# Substitutions in a galectin minibinder

The target was a vertebrate galectin.

Target sequence: MANNRRRDLGSLRRSNCRAGRSNRPGDLSPSENHDNKEHSASILAVPFSGNIKNGLRVGMKITIMGIVDKNPDSFTVSLTCGDWTTADVAFNMAALFGPRAILRNTMLSGSWGKEESTLPYFPFTLDQPFRLEIACEHQRFKVSVDGHLIFDFCHRVQSVSLINTLKIKGSVTITKIC

Starting binder sequence: MTIEEMMRRKLKEFAASSPNDPDAARELKAEAERYARDRGLSPGSRAHMRRLAQFLQWYLEYPDSDLIRPN

A model of the two together, with the target as the first chain:
Amino acid sequence: MANNRRRDLGSLRRSNCRAGRSNRPGDLSPSENHDNKEHSASILAVPFSGNIKNGLRVGMKITIMGIVDKNPDSFTVSLTCGDWTTADVAFNMAALFGPRAILRNTMLSGSWGKEESTLPYFPFTLDQPFRLEIACEHQRFKVSVDGHLIFDFCHRVQSVSLINTLKIKGSVTITKIC
Amino acid sequence: MTIEEMMRRKLKEFAASSPNDPDAARELKAEAERYARDRGLSPGSRAHMRRLAQFLQWYLEYPDSDLIRPN
């Protein structure tokens, strides 16, 4: 159902986050003919993979708004240098609900680096909305949840423009990426 | 069912059906704000509703963007 958008407040900036396709096909499973167009195929379906227009730059901030699943296990947010499965992972954060930990690392040429896990508190709550922000600064990523800084991660991939892919998988639903 | 659970259900329905509809987001935000000020609710419930209203406010303030394009 497409609500007519009644914009009562014209002071908001306008832009489009619309994009066309969400998944690439792996092998061709027998096609179920569920073509409910874009209404049934969320462009932000998890697992998500998306291209960062012109690669990442200092000063950019990626904002992910979503909802943690009711019975979450974990979810992962990755910034990678390419969209294939073995591409270098410049920044990986894995939120683990059992141990209430967020593990951060890189994967360069097939090898994981040194894991970082220091955390002031675990900011994700089952079945709750969240706003995750990854700010790319000159020397580090700064990662905030719900407006509170949670951790830094010093760049290991120094040429941040090589980072051109955002991937999200696991026990979350994504409502907006900007 | 609690007020928190009911409002989470509405948020999930919004995300599933009309995530780019700012009027739907504003209506949910207004509802959460009314609960956040409802002295008949516990302080914990009001705090939960303030957090939900803040989430929807940020949702409305962040511009739509083509910075990230689905693959």
């Amino acid at each position: 159902m497409a609500n007519n958008r009644r914009r009562d407040l014209g002071s908001l900036r306008r832009s489009n986050c619309r994009a066309g396709r969400s998944n690439r096909p792996g092998d061709l499973s027998p096609s179920e003919n569920h073509d409910n167009k874009e209404h049934s195929a969320s462009i932000l379906a998890v697992p998500f993979s998306g291209n960062i227009k012109n690669g990442l730059r200092v000063g950019m901030k990626i904002t992910i708004m979503g909802i943690v699943d009711k019975n979450p296990d974990s979810f992962t947010v990755s910034l990678t240098c390419g969209d294939w499965t073995t591409a270098d992972v410049a920044f990986n954060m894995a939120a683990l609900f059992g141990p209430r930990a967020i593990l951060r690392n890189t994967m360069l040429s097939g090898s994981w680096g040194k894991e970082e896990s220091t955390l002031p508190y675990f900011p994700f709550t089952l079945d709750q909305p969240f706003r995750l922000e990854i700010a790319c600064e000159h020397q580090r990523f700064k990662v905030s949840v719900d407006g509170h800084l949670i951790f830094d991660f010093c760049h290991r991939v120094q040429s941040v423009s090589l980072i051109n892919t955002l991937k999200i998988k696991g026990s979350v639903t994504i409502t907006k990426i900007c | 069912m609690t007020i928190e659970e009911m409002m989470r259900r509405k948020l999930k329905e919004f995300a599933a059906s009309s995530p780019n509809d700012p009027d739907a987001a504003r209506e949910l935000k207004a509802e959460a704000e009314r609960y956040a000020r409802d002295r008949g609710l516990s302080p914990g419930s009001r705090a939960h509703m303030r957090r939900l209203a803040q989430f929807l406010q940020w949702y409305l303030e962040y511009p739509d963007s083509d910075l990230i394009r689905p693959n």

All structures and outcomes here were computed, not measured in an experiment.

## 1. Pro63Met

With Pro63Met in the binder, the complex was predicted to form less readily than with the starting design, the first reference. Pro63, in a loop, had only grazed target Ser15, Cys17 and Cys178. In a shifted pose, methionine brushed target Arg7 and Arg18 instead. Neither made substantial contact, so proline's rigidity may have helped shape the loop.

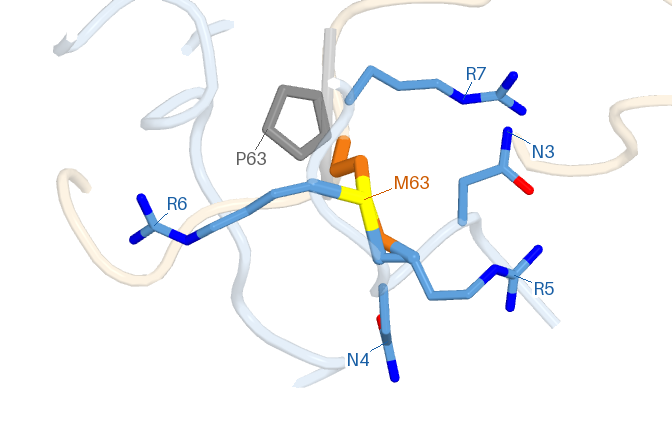
Pro63Met near target Asn3 to Arg7, with the old binder laid onto the new pose, the old side chain gray, the new one orange and target residues blue. Each close-up shows one of several predicted models, with close polar atoms joined by dashes; the text follows the consensus of the predictions, so the two can differ.

## 2. Arg69Leu

The Arg69Leu variant probably bound as strongly as the reference, as modelled, and was not kept. Both residues at this strand position made a backbone hydrogen bond with target Asn51, which needs no particular side chain. As the pose moved, binder Glu5 and His48 reached target Lys70 and Gln128, while binder Arg8 lost its bond to the backbone of target Asp127.

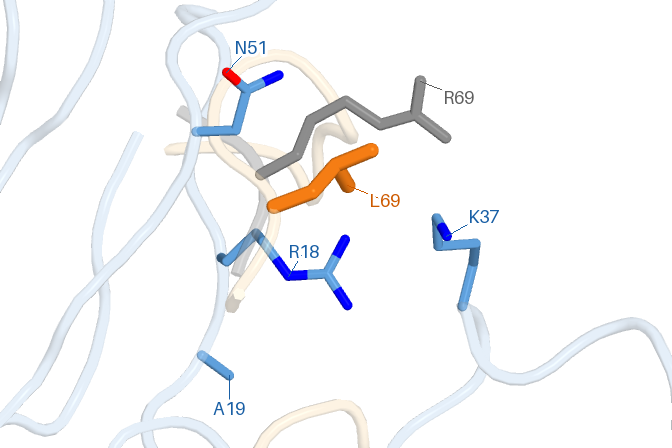
Arg69Leu with target Arg18, Ala19, Lys37 and Asn51.

## 3. Ile68His

It seemed from the prediction that Ile68His bound less strongly than the reference, which stayed in place. From the binder's strand, isoleucine had nestled among target Phe48, Gly50, Ile52, Ile62, Leu166 and Ile177. Polar histidine plausibly suited this hydrophobic pocket poorly, but the variant could not be placed reliably, leaving its contacts unknown.

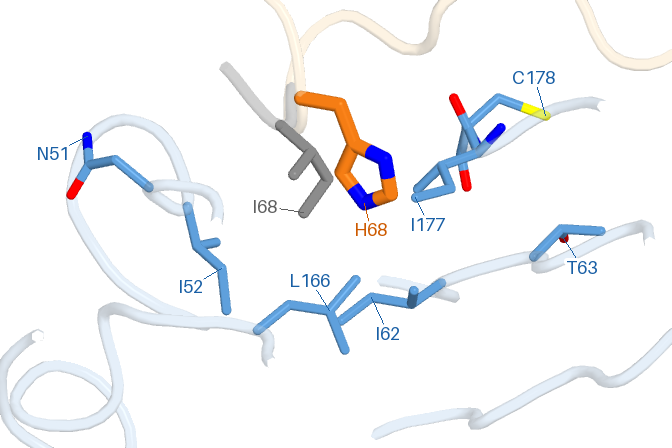
Ile68His laid onto the earlier pose, near target Ile52, Ile62, Leu166 and Ile177.

## 4. Tyr59Met

According to the prediction, Tyr59Met made the binder far better at holding the target, and this variant became the reference. Like tyrosine, methionine in helix 3 lay against target Met65, Thr175 and Lys176, with a backbone hydrogen bond to Lys176.

The pose changed: binder Pro19 replaced Ala15 against target Thr175, binder Lys12 left target Ile67, and binder Arg8 lost its backbone partner at target Asp127. A slimmer, flexible side chain may have let the helix settle better, though the contacts alone did not explain the gain.

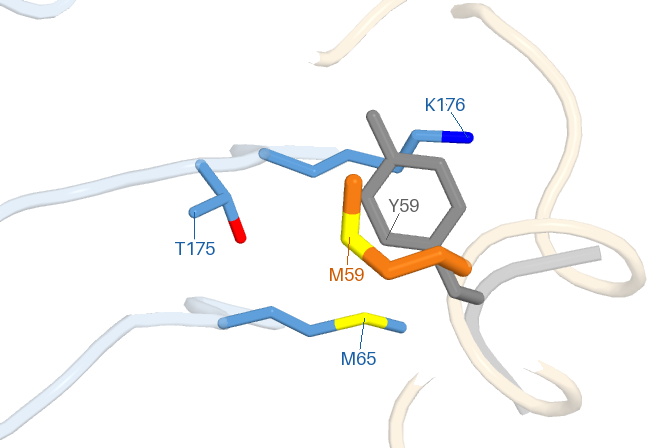
Tyr59Met with target Met65, Thr175 and Lys176.

## 5. Tyr62Phe

After Tyr62Phe, the binder was predicted to hold the target far more loosely than the reference did, so tyrosine stayed. Without its hydroxyl, this loop residue lost hydrogen bonds to target Arg131 and Glu133. In the altered pose the ring still met target Met65 and Arg131, but no longer Thr63 or Cys178. The hydroxyl likely anchored the ring between the two charged partners.

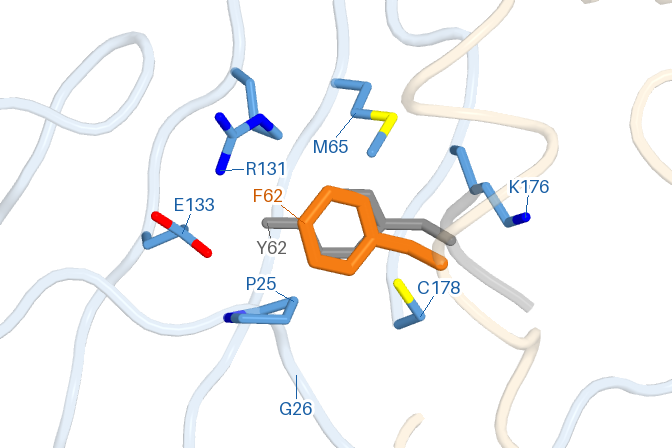
Tyr62Phe with target Met65, Arg131, Glu133, Lys176 and Cys178.

## 6. Arg69Glu

With Arg69Glu, the complex was expected to form less readily, and the substitution was dropped. Arginine had sat near the like charge of target Lys53. Glutamate rested against that lysine without forming a salt bridge, and kept the backbone bond to target Asn51. The pose shifted, but these contacts gave no clear reason for the loss.

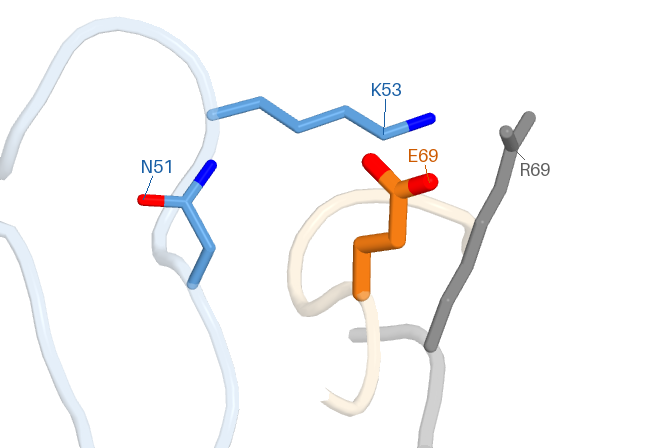
Arg69Glu with target Asn51 and Lys53.

## 7. Lys12Arg

The Lys12Arg variant probably bound more strongly, as computed, and became the reference, retaining Met59. Arginine in helix 1 preserved lysine's salt bridge to target Asp127 and added packing against target Ile67 and Lys70. Its longer reach and broad charged end may account for the gain. With the accompanying change of pose, binder Leu52 met target Pro129, and binder Asp66 lost its salt bridge to target Lys53.

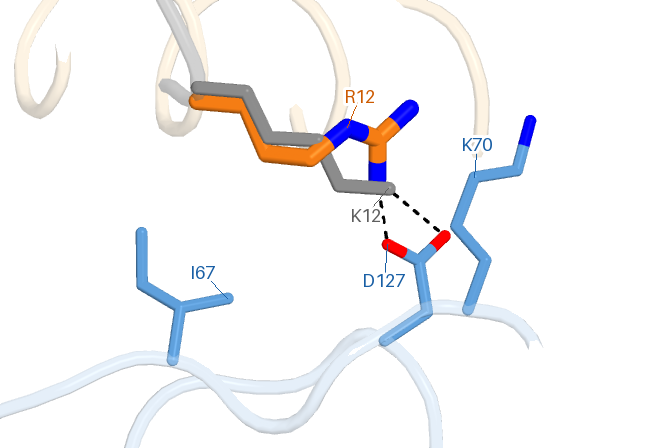
Lys12Arg with target Ile67, Lys70 and Asp127.

## 8. Ser42Pro

In the prediction, Ser42Pro seemed to bind about as strongly as the reference, and it was not adopted. Although the pose moved, neither residue at this loop position touched the target consistently.

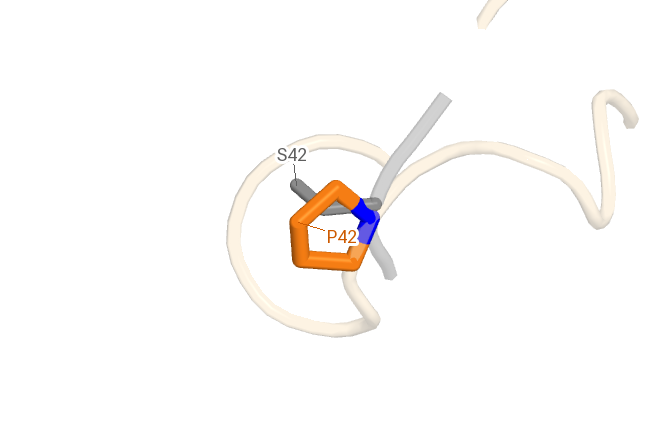
Ser42Pro, with no target residue near enough to draw.

## 9. Asp64Leu

According to the prediction, Asp64Leu made the binder no better or worse at holding the target, and aspartate stayed. The loop's salt bridge to target Lys176 gave way to a glancing contact, suggesting that this charge pair contributed little.

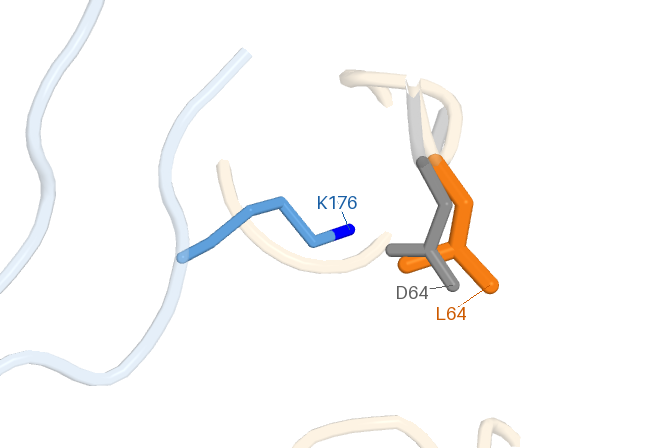
Asp64Leu with target Lys176.

## 10. Leu67Val

After Leu67Val, the modelled binder held on about as tightly as the reference, which was retained. The shorter loop residue leaned on target Lys53 instead of Met60 and kept its backbone hydrogen bond with Lys53. That bond perhaps mattered more than side-chain length.

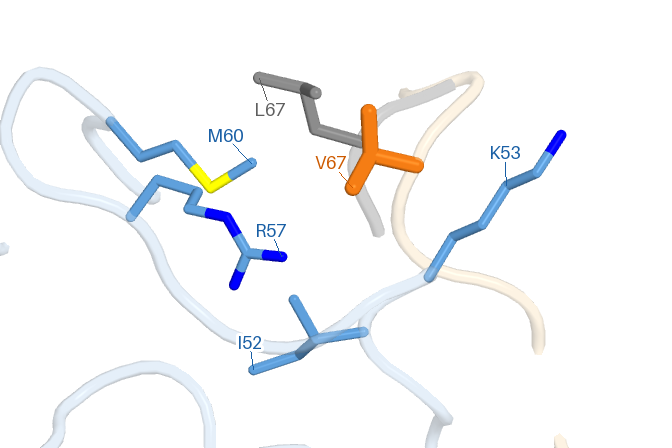
Leu67Val with target Ile52, Lys53, Arg57 and Met60.

## 11. Phe55Gln

With Phe55Gln, the complex was predicted to form far less readily, and the variant was set aside. From helix 3, phenylalanine had covered target Met65, Pro129 and Phe130. Glutamine packed only against Pro129 and hydrogen-bonded to the Phe130 backbone. Binder Leu11, Arg12 and Trp58 also lost some packing, while Arg8 and Pro19 gained contacts. A polar bond apparently could not replace a ring on this hydrophobic patch.

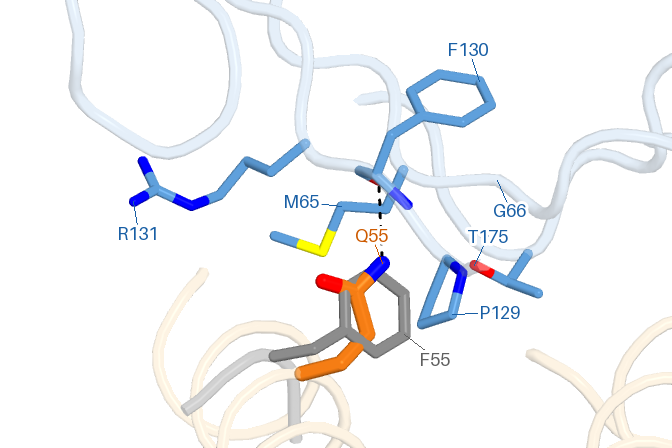
Phe55Gln with target Met65, Pro129 and Phe130.

## 12. His48Tyr

The His48Tyr variant probably bound more strongly, as modelled, and Tyr48 joined Arg12 and Met59 in the reference. Histidine in helix 3 had skimmed target Gln128, and tyrosine only lightly touched target Asp127, Gln128 and Pro129.

The benefit may have been indirect. Binder Arg8 regained its bond to the target Asp127 backbone, and binder Arg51 and Phe55 reached target Gln128 and Thr175. Meanwhile, binder Arg12 and Leu52 came away from target Lys70 and Pro129.

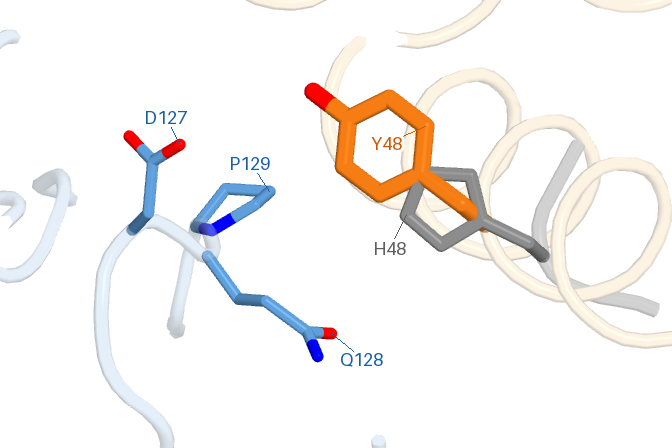
His48Tyr with target Asp127, Gln128 and Pro129.

## 13. Arg8Glu

It seemed from the computation that Arg8Glu bound less strongly than the reference, so arginine remained. In helix 1, it had made a salt bridge to target Asp127 and a hydrogen bond to that residue's backbone. Glutamate paired with target Lys70 but pressed a negative charge against Asp127, and binder Arg51 and Leu67 lost packing. Repulsion and the lost bonds likely outweighed the new bridge.

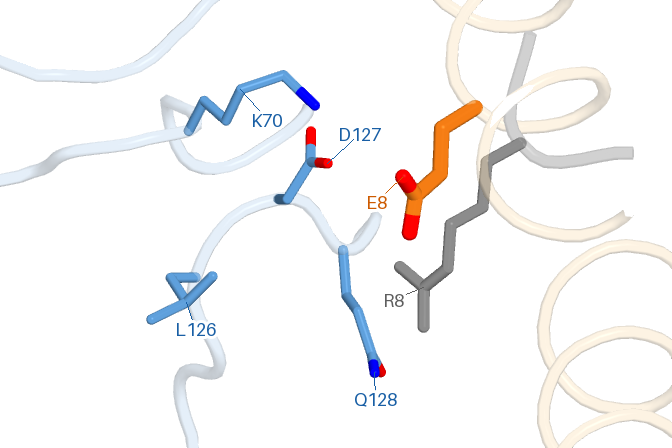
Arg8Glu with target Lys70, Leu126, Asp127 and Gln128.

## 14. Leu11Trp

According to the prediction, Leu11Trp made the binder far worse at holding the target, and it was discarded. Leucine in helix 1 had fitted against target Ile67 and Pro129, whereas tryptophan met Ile67 and Thr175. Binder Phe55 and Met59 lost their packing with target Thr175 and Lys176, suggesting that the bulky ring crowded its neighbours.

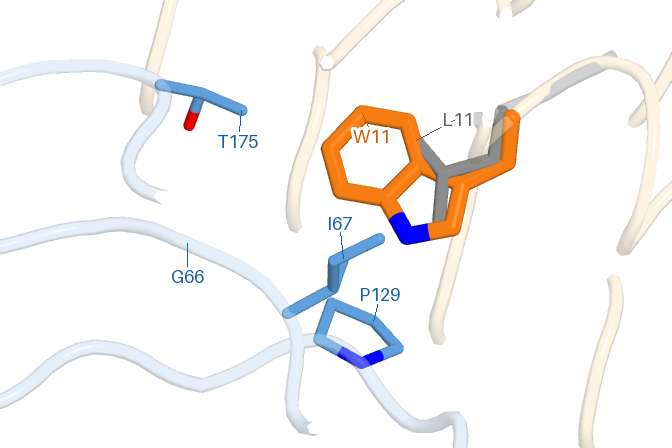
Leu11Trp with target Gly66, Ile67, Pro129 and Thr175.

## 15. Trp58Asn

After Trp58Asn, the binder was expected to hold on about as tightly as the reference, which stood. Asparagine in helix 3 still touched target Met65 and Arg131 but not Asp146, and binder Asp66 gained a salt bridge to target Lys53. The large ring appeared dispensable.

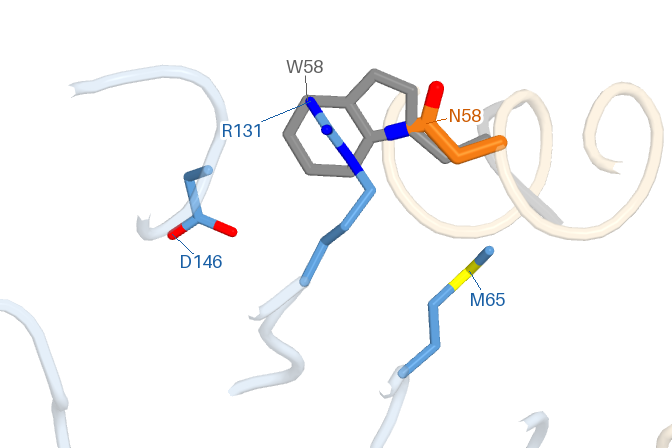
Trp58Asn with target Met65, Arg131 and Asp146.

## 16. Ala47Trp

With Ala47Trp, the complex was predicted to form about as readily, and alanine was kept. Alanine in helix 3 had made no lasting contact. Tryptophan reached target Gln128, while binder Arg51 left that residue to bond with the target Pro129 backbone, so the changes may have cancelled out.

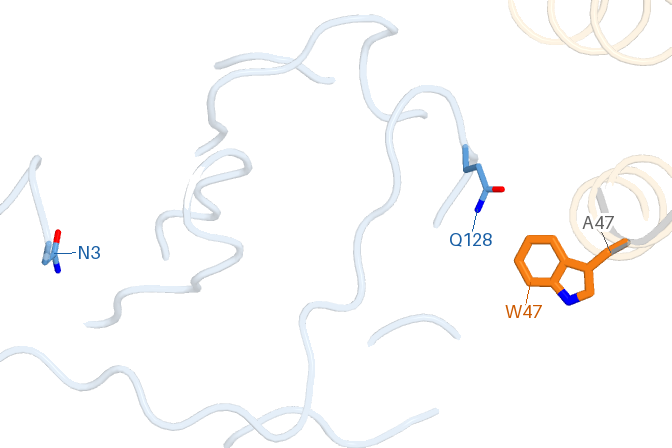
Ala47Trp with target Asn3 and Gln128.

## 17. Arg69Glu

The Arg69Glu variant, now carrying Arg12 and Tyr48, probably bound as strongly as the reference in the prediction, and was not kept. Glutamate maintained the backbone bond to target Asn51 and replaced arginine's like-charge approach to target Lys53 with packing and a salt bridge. Binder Asp66 also paired with that lysine. These bridges may explain why the earlier penalty did not recur.

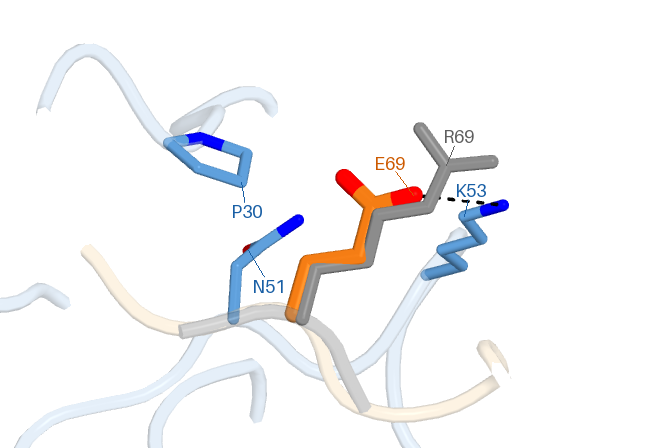
Arg69Glu with target Pro30, Asn51 and Lys53.

## The final design

The best design combined Lys12Arg, His48Tyr and Tyr59Met. It had a confidently modelled interface and was predicted to bind far better than the start.

Final sequence: MTIEEMMRRKLREFAASSPNDPDAARELKAEAERYARDRGLSPGSRAYMRRLAQFLQWMLEYPDSDLIRPN

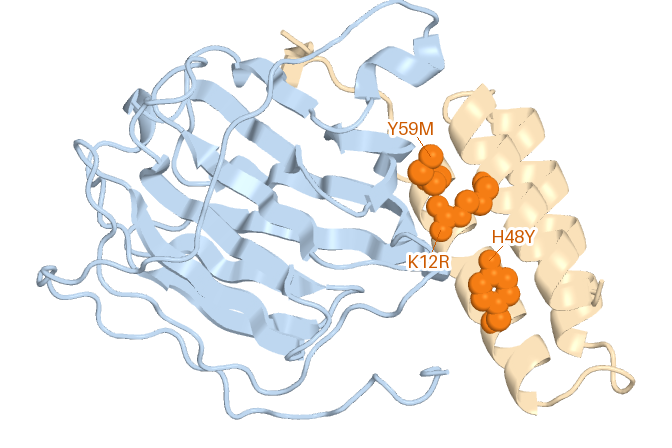
The final complex, with the target pale blue, the binder pale orange and the side chains of binder Arg12, Tyr48 and Met59 as orange spheres.

## What this target wants from a binder

The predictions favored well-fitted hydrophobic side chains at the heart of the interface: binder Leu11, Phe55 and Met59 across target Met65, Ile67, Pro129 and Thr175, and binder Ile68 in the pocket around target Phe48 and Ile52. Among polar contacts, they favored binder Tyr62, its hydroxyl bonded to target Arg131 and Glu133, and arginines at binder positions 8 and 12 facing target Asp127. Tyrosine was preferred to histidine at binder position 48, perhaps indirectly.

The binder's tail paired with target Ser49, Asn51 and Lys53 through backbone bonds and tolerated Val67 or Leu69, while Glu69 was unfavorable or neutral depending on the background. The substitutions tried at binder positions 42, 47, 58 and 64 made little difference. The predictions argued against polar replacements at 55 or 68, a bulky ring at 11, negative charge at 8, removing the hydroxyl at 62, and exchanging Pro63 for methionine.